# An antibody Fv against a Bacteroidales DUF306 protein

The starting design was an antibody Fv that sat across several loops and the adjoining strands of its target, a DUF306 domain-containing protein from Bacteroidales. All structures and binding changes described here were computed by a predictive model, and none was measured.

Target sequence: MKQILFFCLAVLGAVSCKSAKENLPLTGVNWVAESLNGKELKMKNSNQQVSITFEKAGKKVAGQAGCNRFFGTYATEEDKLTFSQMGATKMACPNMDIEVTFFKMLDETNRFVIKNDKLSLKNDGNVIAVFKAEKIEKKK

Starting design: VH: QITLKESGPTLVKPTQTLTLTCTVSGFSLTDYNVNWIRQPPGKALEWLGVITGNDYTDYNAAFMSRLTITKDNSKNQVVLTMNNMDPVDTATYYCARFEGSPDLYALDYWGQGTLVTVSS VL: DIQMTQSPSSLSASVGDRVTITCKASQDIFNVLAWYQQKPGKAPKLLIYDASSRETGVPDRFSGSGYGTDFTFTISSLQPEDIATYFCQQDFEDPWTFGQGTKLEIK

Predicted complex (target, then binder):
């Protein structure tokens, strides 16, 4: 995890503090998609969202790709990110276009960047998906 | 209170069509998937098929040629139609709700079941 | 189709005993497995989902574990009201399939 350094400068007649942005870790966060391939996603129902969680132990990744769940393995080194051994539940689902797009984007992903509470998946320099960290609250 | 209840004939003759109705309460059929499952006497449960909140259907390939699932959201009813019944189709028939949220991925509420006997 | 093989098919134990039932899937289903309790003449009741998550209102003595193909269901201290048949079920891939069940009796 990168450390965020705070700089506070006290100057005659003024005090300014510049905070470096504190980025969330990749792991242990539920990332909920805001856009796929430049198209904004607006959730109508929480059980049809697109989301991804990275587990530190065993390098497992899991989440929801619309109405189906997915599972797999990830590898990361600095800003590099790749997915492998991906599988998904195979339930009848009317929103297959979102699922197909999402899996294609996971396959194309080779980089990531986190700024504050947002995760961007990238293919080289191109941002292909943007996620926001979900606040952890019990919904049940 | 979430409930599902199966209703329909308990005795069907071979070659006849079975029609069962699942009446639900406590949730909207537009928000949840409803599945039909059967259990032959002394045997394992068999998944028959599903109808989703937005009316998409899928069927077990073993039954799909004679199976139709429909629903009426305003009546809170899901209907199973199974053609050409045979004595081997004797079973208890259940409808069950599927909760597909990130927090629960299972058949969380079942009806009490209705025994359908297929005999001459 | 994914075959679910459950063991044992029947089990007799005393009140207070630890009971263990296993379920094996014919292919990787990750953690997408549920356990049900079915009492005679009654519908199945969901106990465990996602292999290890306990449904609301289910007593703590019921637990599950496993990932991939091999799954375990445990009753830590058997109670008289636990007489039932127990089933595993995969909801990973259509058609959803069930184990043949384990009939649990008390000595």
């Amino acid at each position: 995890m990168k450390q965020i350094l705070f700089f506070c400068l006290a100057v005659l007649g003024a005090v300014s503090c510049k905070s470096a942005k504190e980025n969330l870790p990749l792991t242990g966060v539920n990332w909920v998609a805001e856009s796929l391939n430049g198209k904004e996603l607006k959730m109508k129902n929480s059980n049809q969202q697109v989301s991804i969680t990275f587990e530190k132990a065993g390098k497992k990744v899991a989440g929801q790709a619309g109405c189906n769940r997915f599972f797999g393995t990830y590898a990361t080194e600095e800003d590099k990110l790749t997915f492998s051994q991906m599988g998904a539940t195979k339930m009848a689902c009317p929103n297959m276009d979102i699922e197909v797009t999402f899996f294609k984007m996971l396959d194309e992903t080779n980089r990531f960047v986190i700024k504050n509470d947002k995760l961007s998946l990238k293919n080289d320099g191109n941002v292909i998906a943007v996620f926001k960290a979900e606040k952890i609250e019990k919904k049940k | 209170q979430i409930t599902l209840k199966e209703s329909g004939p308990t005795l069907v003759k071979p070659t006849q069509t079975l029609t069962l109705t699942c009446t639900v309460s406590g949730f909207s059929l537009t928000d949840y998937n409803v599945n039909w499952i059967r259990q032959p006497p002394g045997k394992a449960l068999e998944w028959l098929g599903v109808i989703t909140g937005n009316d998409y259907t899928d069927y077990n390939a073993a039954f799909m040629s004679r199976l139709t699932i429909t629903k009426d959201n305003s009546k809170n009813q899901v209907v199973l139609t199974m053609n050409n019944m045979d004595p081997v189709d004797t079973a208890t028939y259940y409808c069950a709700r599927f909760e597909g949220s990130p927090d629960l991925y299972a058949l969380d509420y079942w009806g009490q079941g209705t025994l359908v006997t297929v005999s001459s | 189709d994914i075959q679910m093989t459950q063991s044992p098919s029947s089990l007799s134990a005393s009140v207070g005993d630890r009971v263990t039932i296993t379920c094996k899937a014919s292919q990787d289903i990750f953690n997408v497995l549920a356990w049900y309790q079915q009492k005679p003449g009654k519908a199945p009741k969901l106990l465990i989902y996602d292999a290890s998550s306990r449904e609301t209102g289910v007593p703590d003595r019921f637990s599950g574990s496993g990932y991939g193909t091999d799954f375990t269901f445990t009753i830590s201290s058997l109670q008289p009201e636990d007489i039932a048949t127990y089933f595993c079920q995969q909801d990973f891939e259509d058609p959803w399939t069930f184990g043949q069940g384990t009939k649990l009796e008390i000595k």

Binder residues carry HC for the heavy chain or LC for the light chain, and residues without either belong to the target. Numbering is sequential along each chain.

The target loop from Gly87 to Pro94 ran across both chains. LC Phe92 lay against Ala88 and Thr89, LC Glu93 formed a salt bridge with Lys90, and HC Phe98 and LC Trp96 met Met91. On the strands, Arg69 paired with LC Asp50 and rested against HC Tyr105, while Phe71 contacted LC Phe30 and LC Val32.

## Along the target's Gly87 to Pro94 loop

The first candidate, LC Trp96Tyr, shrank the CDR-L3 ring that lay against Met91. Predicted binding stayed level, and the start remained the working design. The tyrosine only grazed Met91, and HC Pro102 lost its contact with Gln64, so neither contact seemed essential.

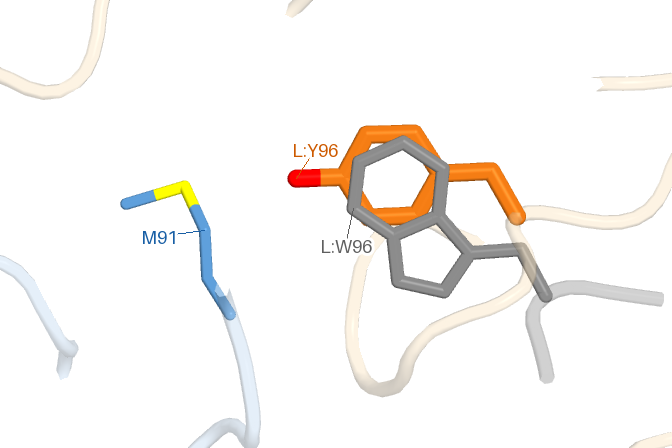
LC Trp96Tyr is shown beside target Met91, with the old side chain gray, the new one orange and the target blue. Throughout, dashed lines are the polar contacts of just the one model drawn; the text counts only contacts that most of the models share.

HC Tyr56Val replaced a CDR-H2 ring that rested on Ala92. With valine present, the modelled hold on the target tightened, and the mutation entered the working design. Valine hardly reached Ala92, so the contacts did not explain the gain.

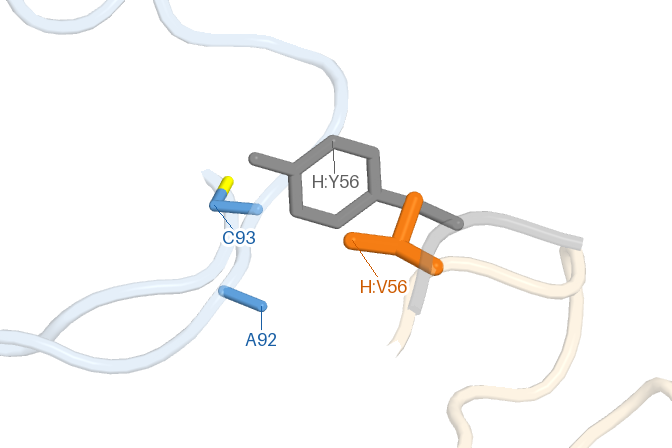
HC Tyr56Val is shown with target Ala92 and Cys93.

The next candidate combined LC Phe30Tyr with LC Phe92Glu. The first phenylalanine had covered Phe71 and Gly87; the second had covered Ala88 and Thr89 and shared a backbone hydrogen bond with Lys90. The pair shifted predicted binding sharply for the worse and was dropped. The complex could not be modelled with confidence, leaving the new contacts unknown. Adding polarity to two nonpolar contacts was plausibly costly, but neither mutation could be blamed alone.

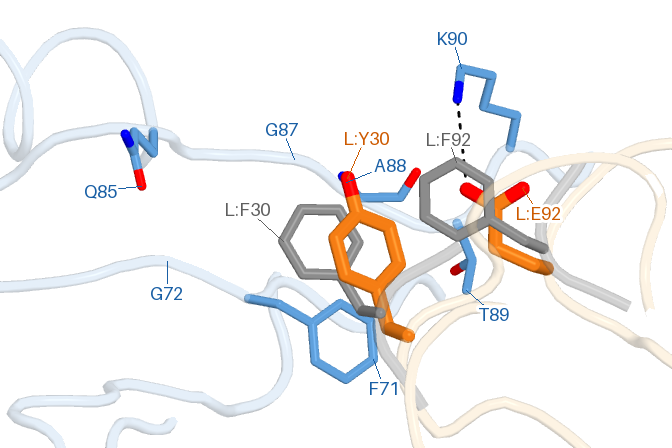
LC Phe30Tyr and LC Phe92Glu are shown with target residues including Phe71, Gly87, Ala88, Thr89 and Lys90.

LC Asp91Trp put a large ring where a short acid had brushed Thr89. Computed binding was about the same, and the aspartate stayed. Tryptophan reached Arg69, Thr89 and Met91, and HC Tyr105 traded its hydrogen bond to Thr89 for one to Gln64. The backbones of HC Ser101 and HC Pro102 also lost their bonds to Arg69, so the added packing may simply have offset lost polar contacts.

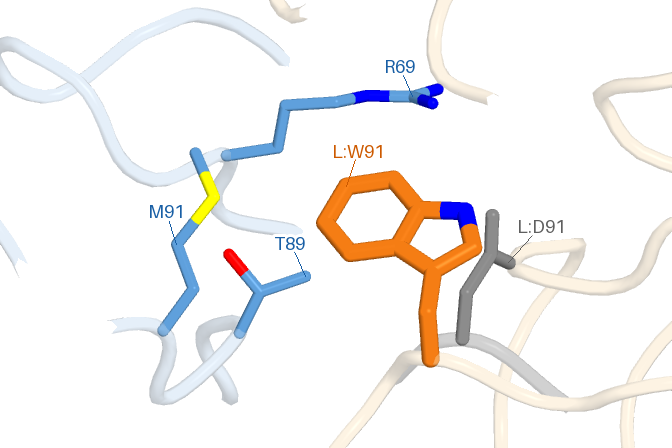
LC Asp91Trp is shown with target Arg69, Thr89 and Met91.

LC Asp94Glu lengthened an acid that had only skimmed Lys90, Met91 and Ala92. The predicted hold became much tighter, and the mutation was carried forward. Glutamate settled against Met91 and Ala92, hydrogen-bonded to the Ala92 backbone and made a main-chain bond with Lys90, although LC Tyr67 left Lys60. One extra methylene apparently let the same charge fit closely against the loop.

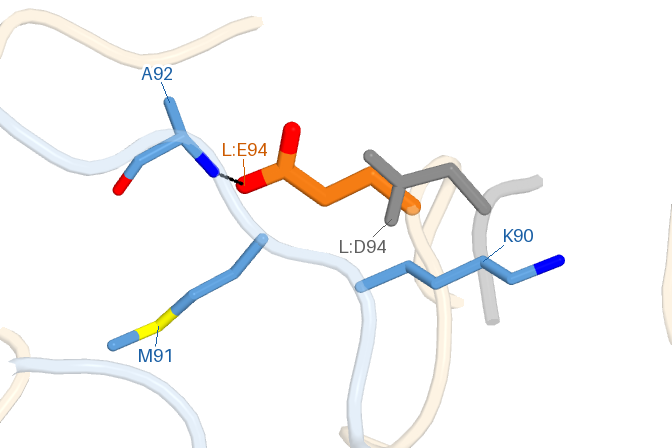
LC Asp94Glu is shown with target Lys90, Met91 and Ala92.

## The heavy-chain side

HC Val50Ala and HC Phe98Arg came together, replacing a valine at the edge of Ala92 and a ring against Met91. They shifted modelled binding far downward, and neither was kept. Alanine made no stable contact, and arginine scarcely met Met91. HC Thr52 left Ala92, and HC Asp31 lost its bonds to Asn45 and Asn47, despite new contacts elsewhere with Pro94 and Cys67. Exchanging an aromatic partner of methionine for a charge was a likely cost, though the two mutations were never separated.

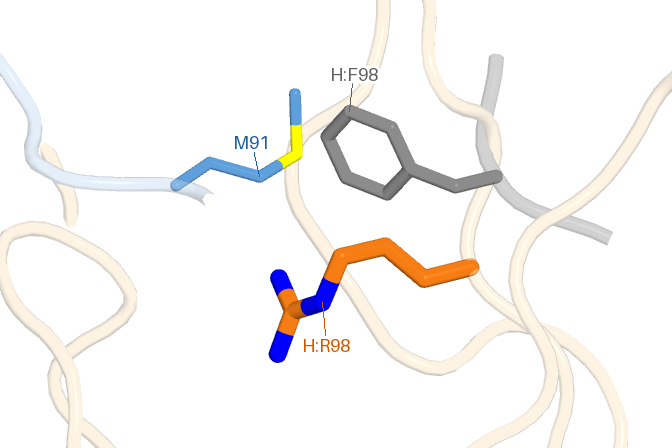
HC Phe98Arg is shown with target Met91.

HC Asn54Glu changed a residue that leaned on Pro94. Predicted binding stayed level, and the working design was unchanged. Glutamate kept that contact and bonded to Gln48, and HC Val56 reached Pro94. HC Asp31 again lost both its bonds, perhaps cancelling the benefit.

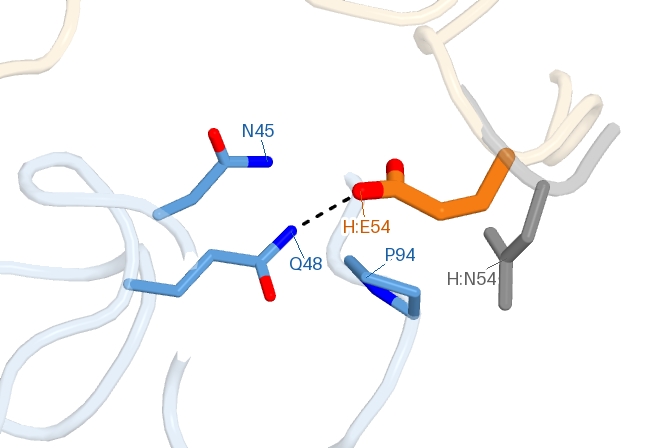
HC Asn54Glu is shown with target Asn45, Gln48 and Pro94.

HC Tyr105Leu removed a CDR-H3 ring that touched Arg69, Thr89 and Met91 and hydrogen-bonded to Thr89. The computed hold loosened, so tyrosine was retained. Leucine kept only the Arg69 contact, and the bonds from HC Gly100 and HC Asp31 disappeared too. The site seemed to suit tyrosine's combination of a broad flat face and a hydroxyl.

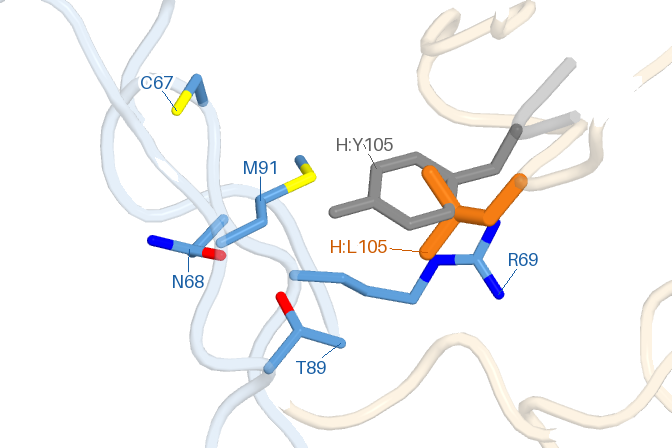
HC Tyr105Leu is shown with target Cys67, Asn68, Arg69, Thr89 and Met91.

## CDR-L3 against target Ala88 to Ala92

LC Phe92Met exchanged the ring over Ala88 and Thr89 for a flexible nonpolar chain. It left predicted binding where it was and was not adopted. Methionine preserved both contacts and the backbone bond to Lys90, suggesting that aromaticity was dispensable here.

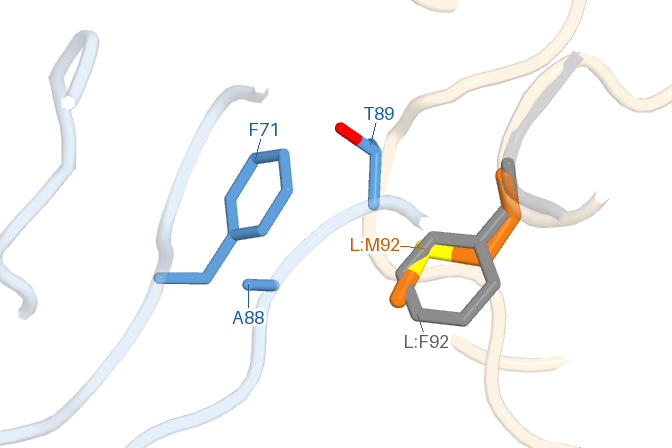
LC Phe92Met is shown with target Phe71, Ala88 and Thr89.

LC Glu94Tyr replaced the acid that engaged Lys90, Met91 and Ala92. Modelled binding dropped steeply, and glutamate stayed. Tyrosine still lay on Met91 and Ala92 and bonded to the latter, but the main-chain bond with Lys90 was gone. LC Trp96 also came off Met91, and the heavy chain lost bonds to Asn45 and Gln64. The bulky ring may have pushed the two backbones out of alignment.

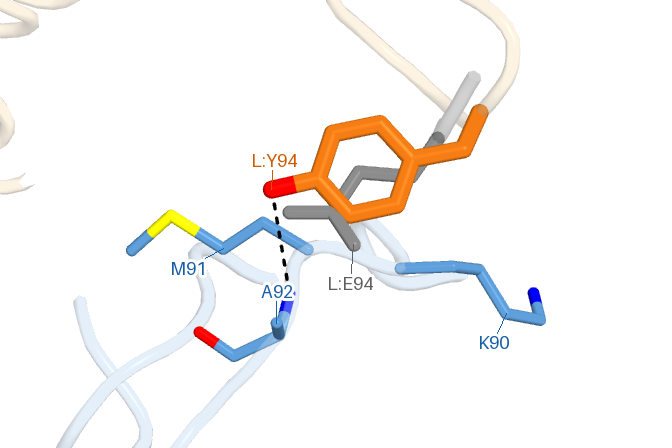
LC Glu94Tyr is shown with target Lys90, Met91 and Ala92.

LC Phe92Gln put an amide in place of the ring on Ala88 and Thr89. The predicted hold loosened greatly, and the candidate was set aside. Yet glutamine kept the Thr89 contact and the Lys90 bond, and even added a bond to the Ala88 backbone. Since similarly sized methionine had been tolerated, polarity was the likelier problem: one hydrogen bond may not repay the cost of stripping water from an amide.

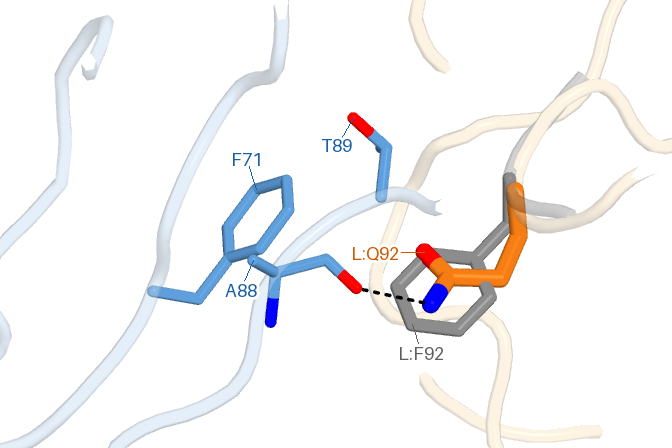
LC Phe92Gln is shown with target Phe71, Ala88 and Thr89.

## Both chains around target Met91

HC Asn54Glu returned alongside HC Gly100Arg. The asparagine had touched Pro94, and the glycine backbone had bonded to Gln64. Together they shifted predicted binding favorably, and both joined the working design. HC Glu54 again bonded to Gln48, while HC Arg100 gave up the Gln64 bond and lay against Met91, presumably through its aliphatic stem. LC Phe92 reached Phe71 and LC Tyr67 regained Lys60, although HC Asp31 and HC Ser101 lost hydrogen bonds. Because HC Asn54Glu alone had been neutral, the gain appeared to need the arginine, either by itself or with the glutamate.

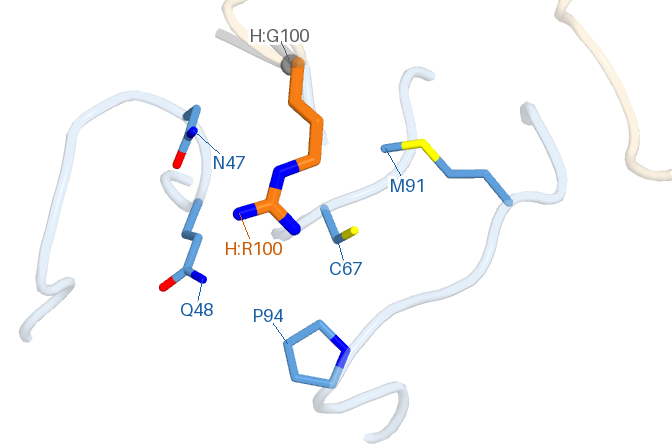
HC Gly100Arg is shown with target Asn47, Gln48, Cys67, Met91 and Pro94.

LC Phe92Ala cut back the ring that now spanned Phe71, Ala88 and Thr89. Computed binding fell, and phenylalanine was kept. The backbone bond to Lys90 survived, but all three packing contacts vanished, and LC Glu94 no longer pressed on Ala92. This position seemed to need nonpolar bulk beyond a methyl group.

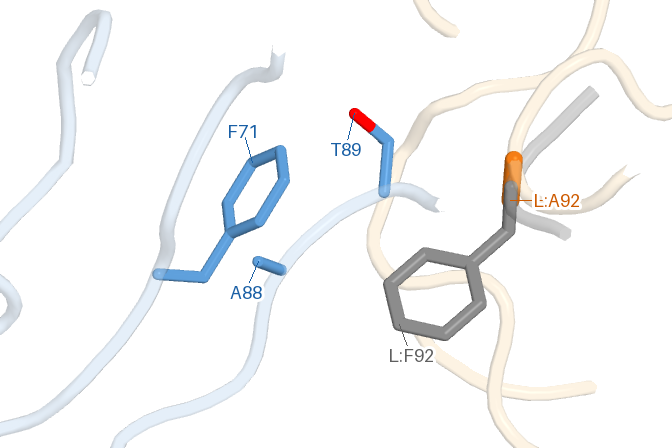
LC Phe92Ala is shown with target Phe71, Ala88 and Thr89.

LC Trp96Tyr was tried again, with the tryptophan by now only grazing Met91. The modelled hold was unchanged, as was the working design. Tyrosine made the same marginal contact, consistent with a position that accepted either ring.

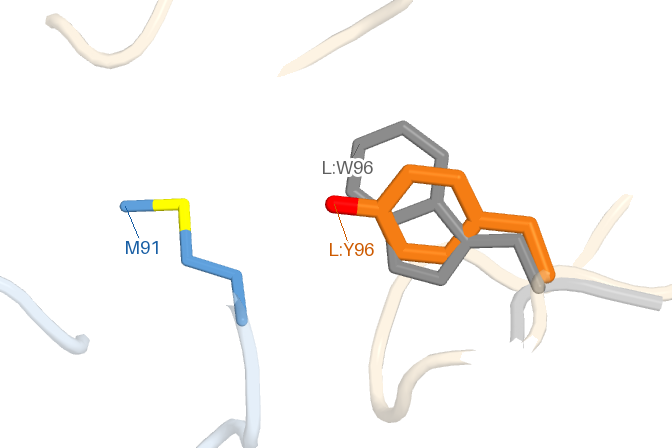
LC Trp96Tyr is shown with target Met91.

LC Glu94Tyr was also repeated, with the glutamate still engaging Lys90, Met91 and Ala92. It shifted predicted binding unfavorably, though less severely than before, and was not kept. Tyrosine again preserved the Met91 and Ala92 contacts but lost the main-chain bond to Lys90. The original aspartate had lacked that bond too, which supported its importance.

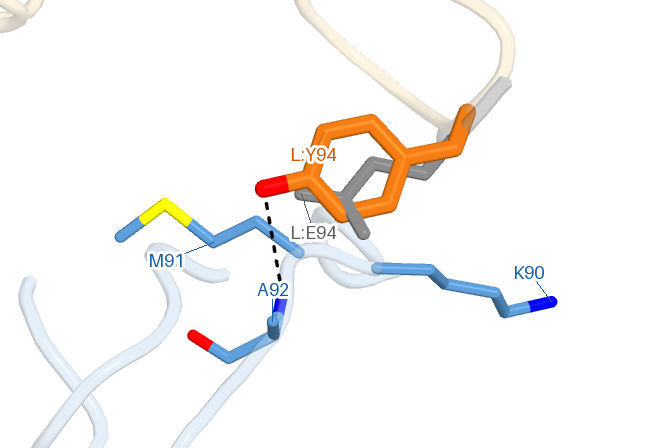
LC Glu94Tyr is shown beside target Lys90, Met91 and Ala92.

## The whole interface

The best design carried HC Asn54Glu, HC Tyr56Val, HC Gly100Arg and LC Asp94Glu. It was predicted to bind far better than the start, with a confidently modelled interface.

Final design: VH: QITLKESGPTLVKPTQTLTLTCTVSGFSLTDYNVNWIRQPPGKALEWLGVITGEDVTDYNAAFMSRLTITKDNSKNQVVLTMNNMDPVDTATYYCARFERSPDLYALDYWGQGTLVTVSS VL: DIQMTQSPSSLSASVGDRVTITCKASQDIFNVLAWYQQKPGKAPKLLIYDASSRETGVPDRFSGSGYGTDFTFTISSLQPEDIATYFCQQDFEEPWTFGQGTKLEIK

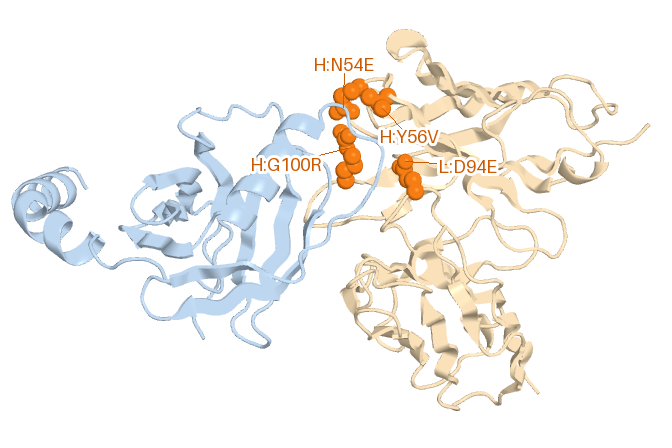
The final complex is shown with the target pale blue, the binder pale orange and the side chains that differ from the start as orange spheres.

The predictions favored a binder that followed the target's Ala88 to Pro94 stretch closely. They preferred glutamate at LC 94, with its backbone paired to Lys90, and a large nonpolar residue, phenylalanine or methionine, at LC 92. Tyrosine suited HC 105, where it bridged Arg69, Thr89 and Met91. Valine was preferred to tyrosine at HC 56, and arginine at HC 100 helped in the company of HC Glu54. LC 91 and LC 96 tolerated the changes tried.

The predictions argued against polar or very small residues at LC 92, aspartate or tyrosine at LC 94, and leucine at HC 105. On the weaker evidence of paired mutations, they also favored leaving LC Phe30 on Phe71 and HC Phe98 on Met91.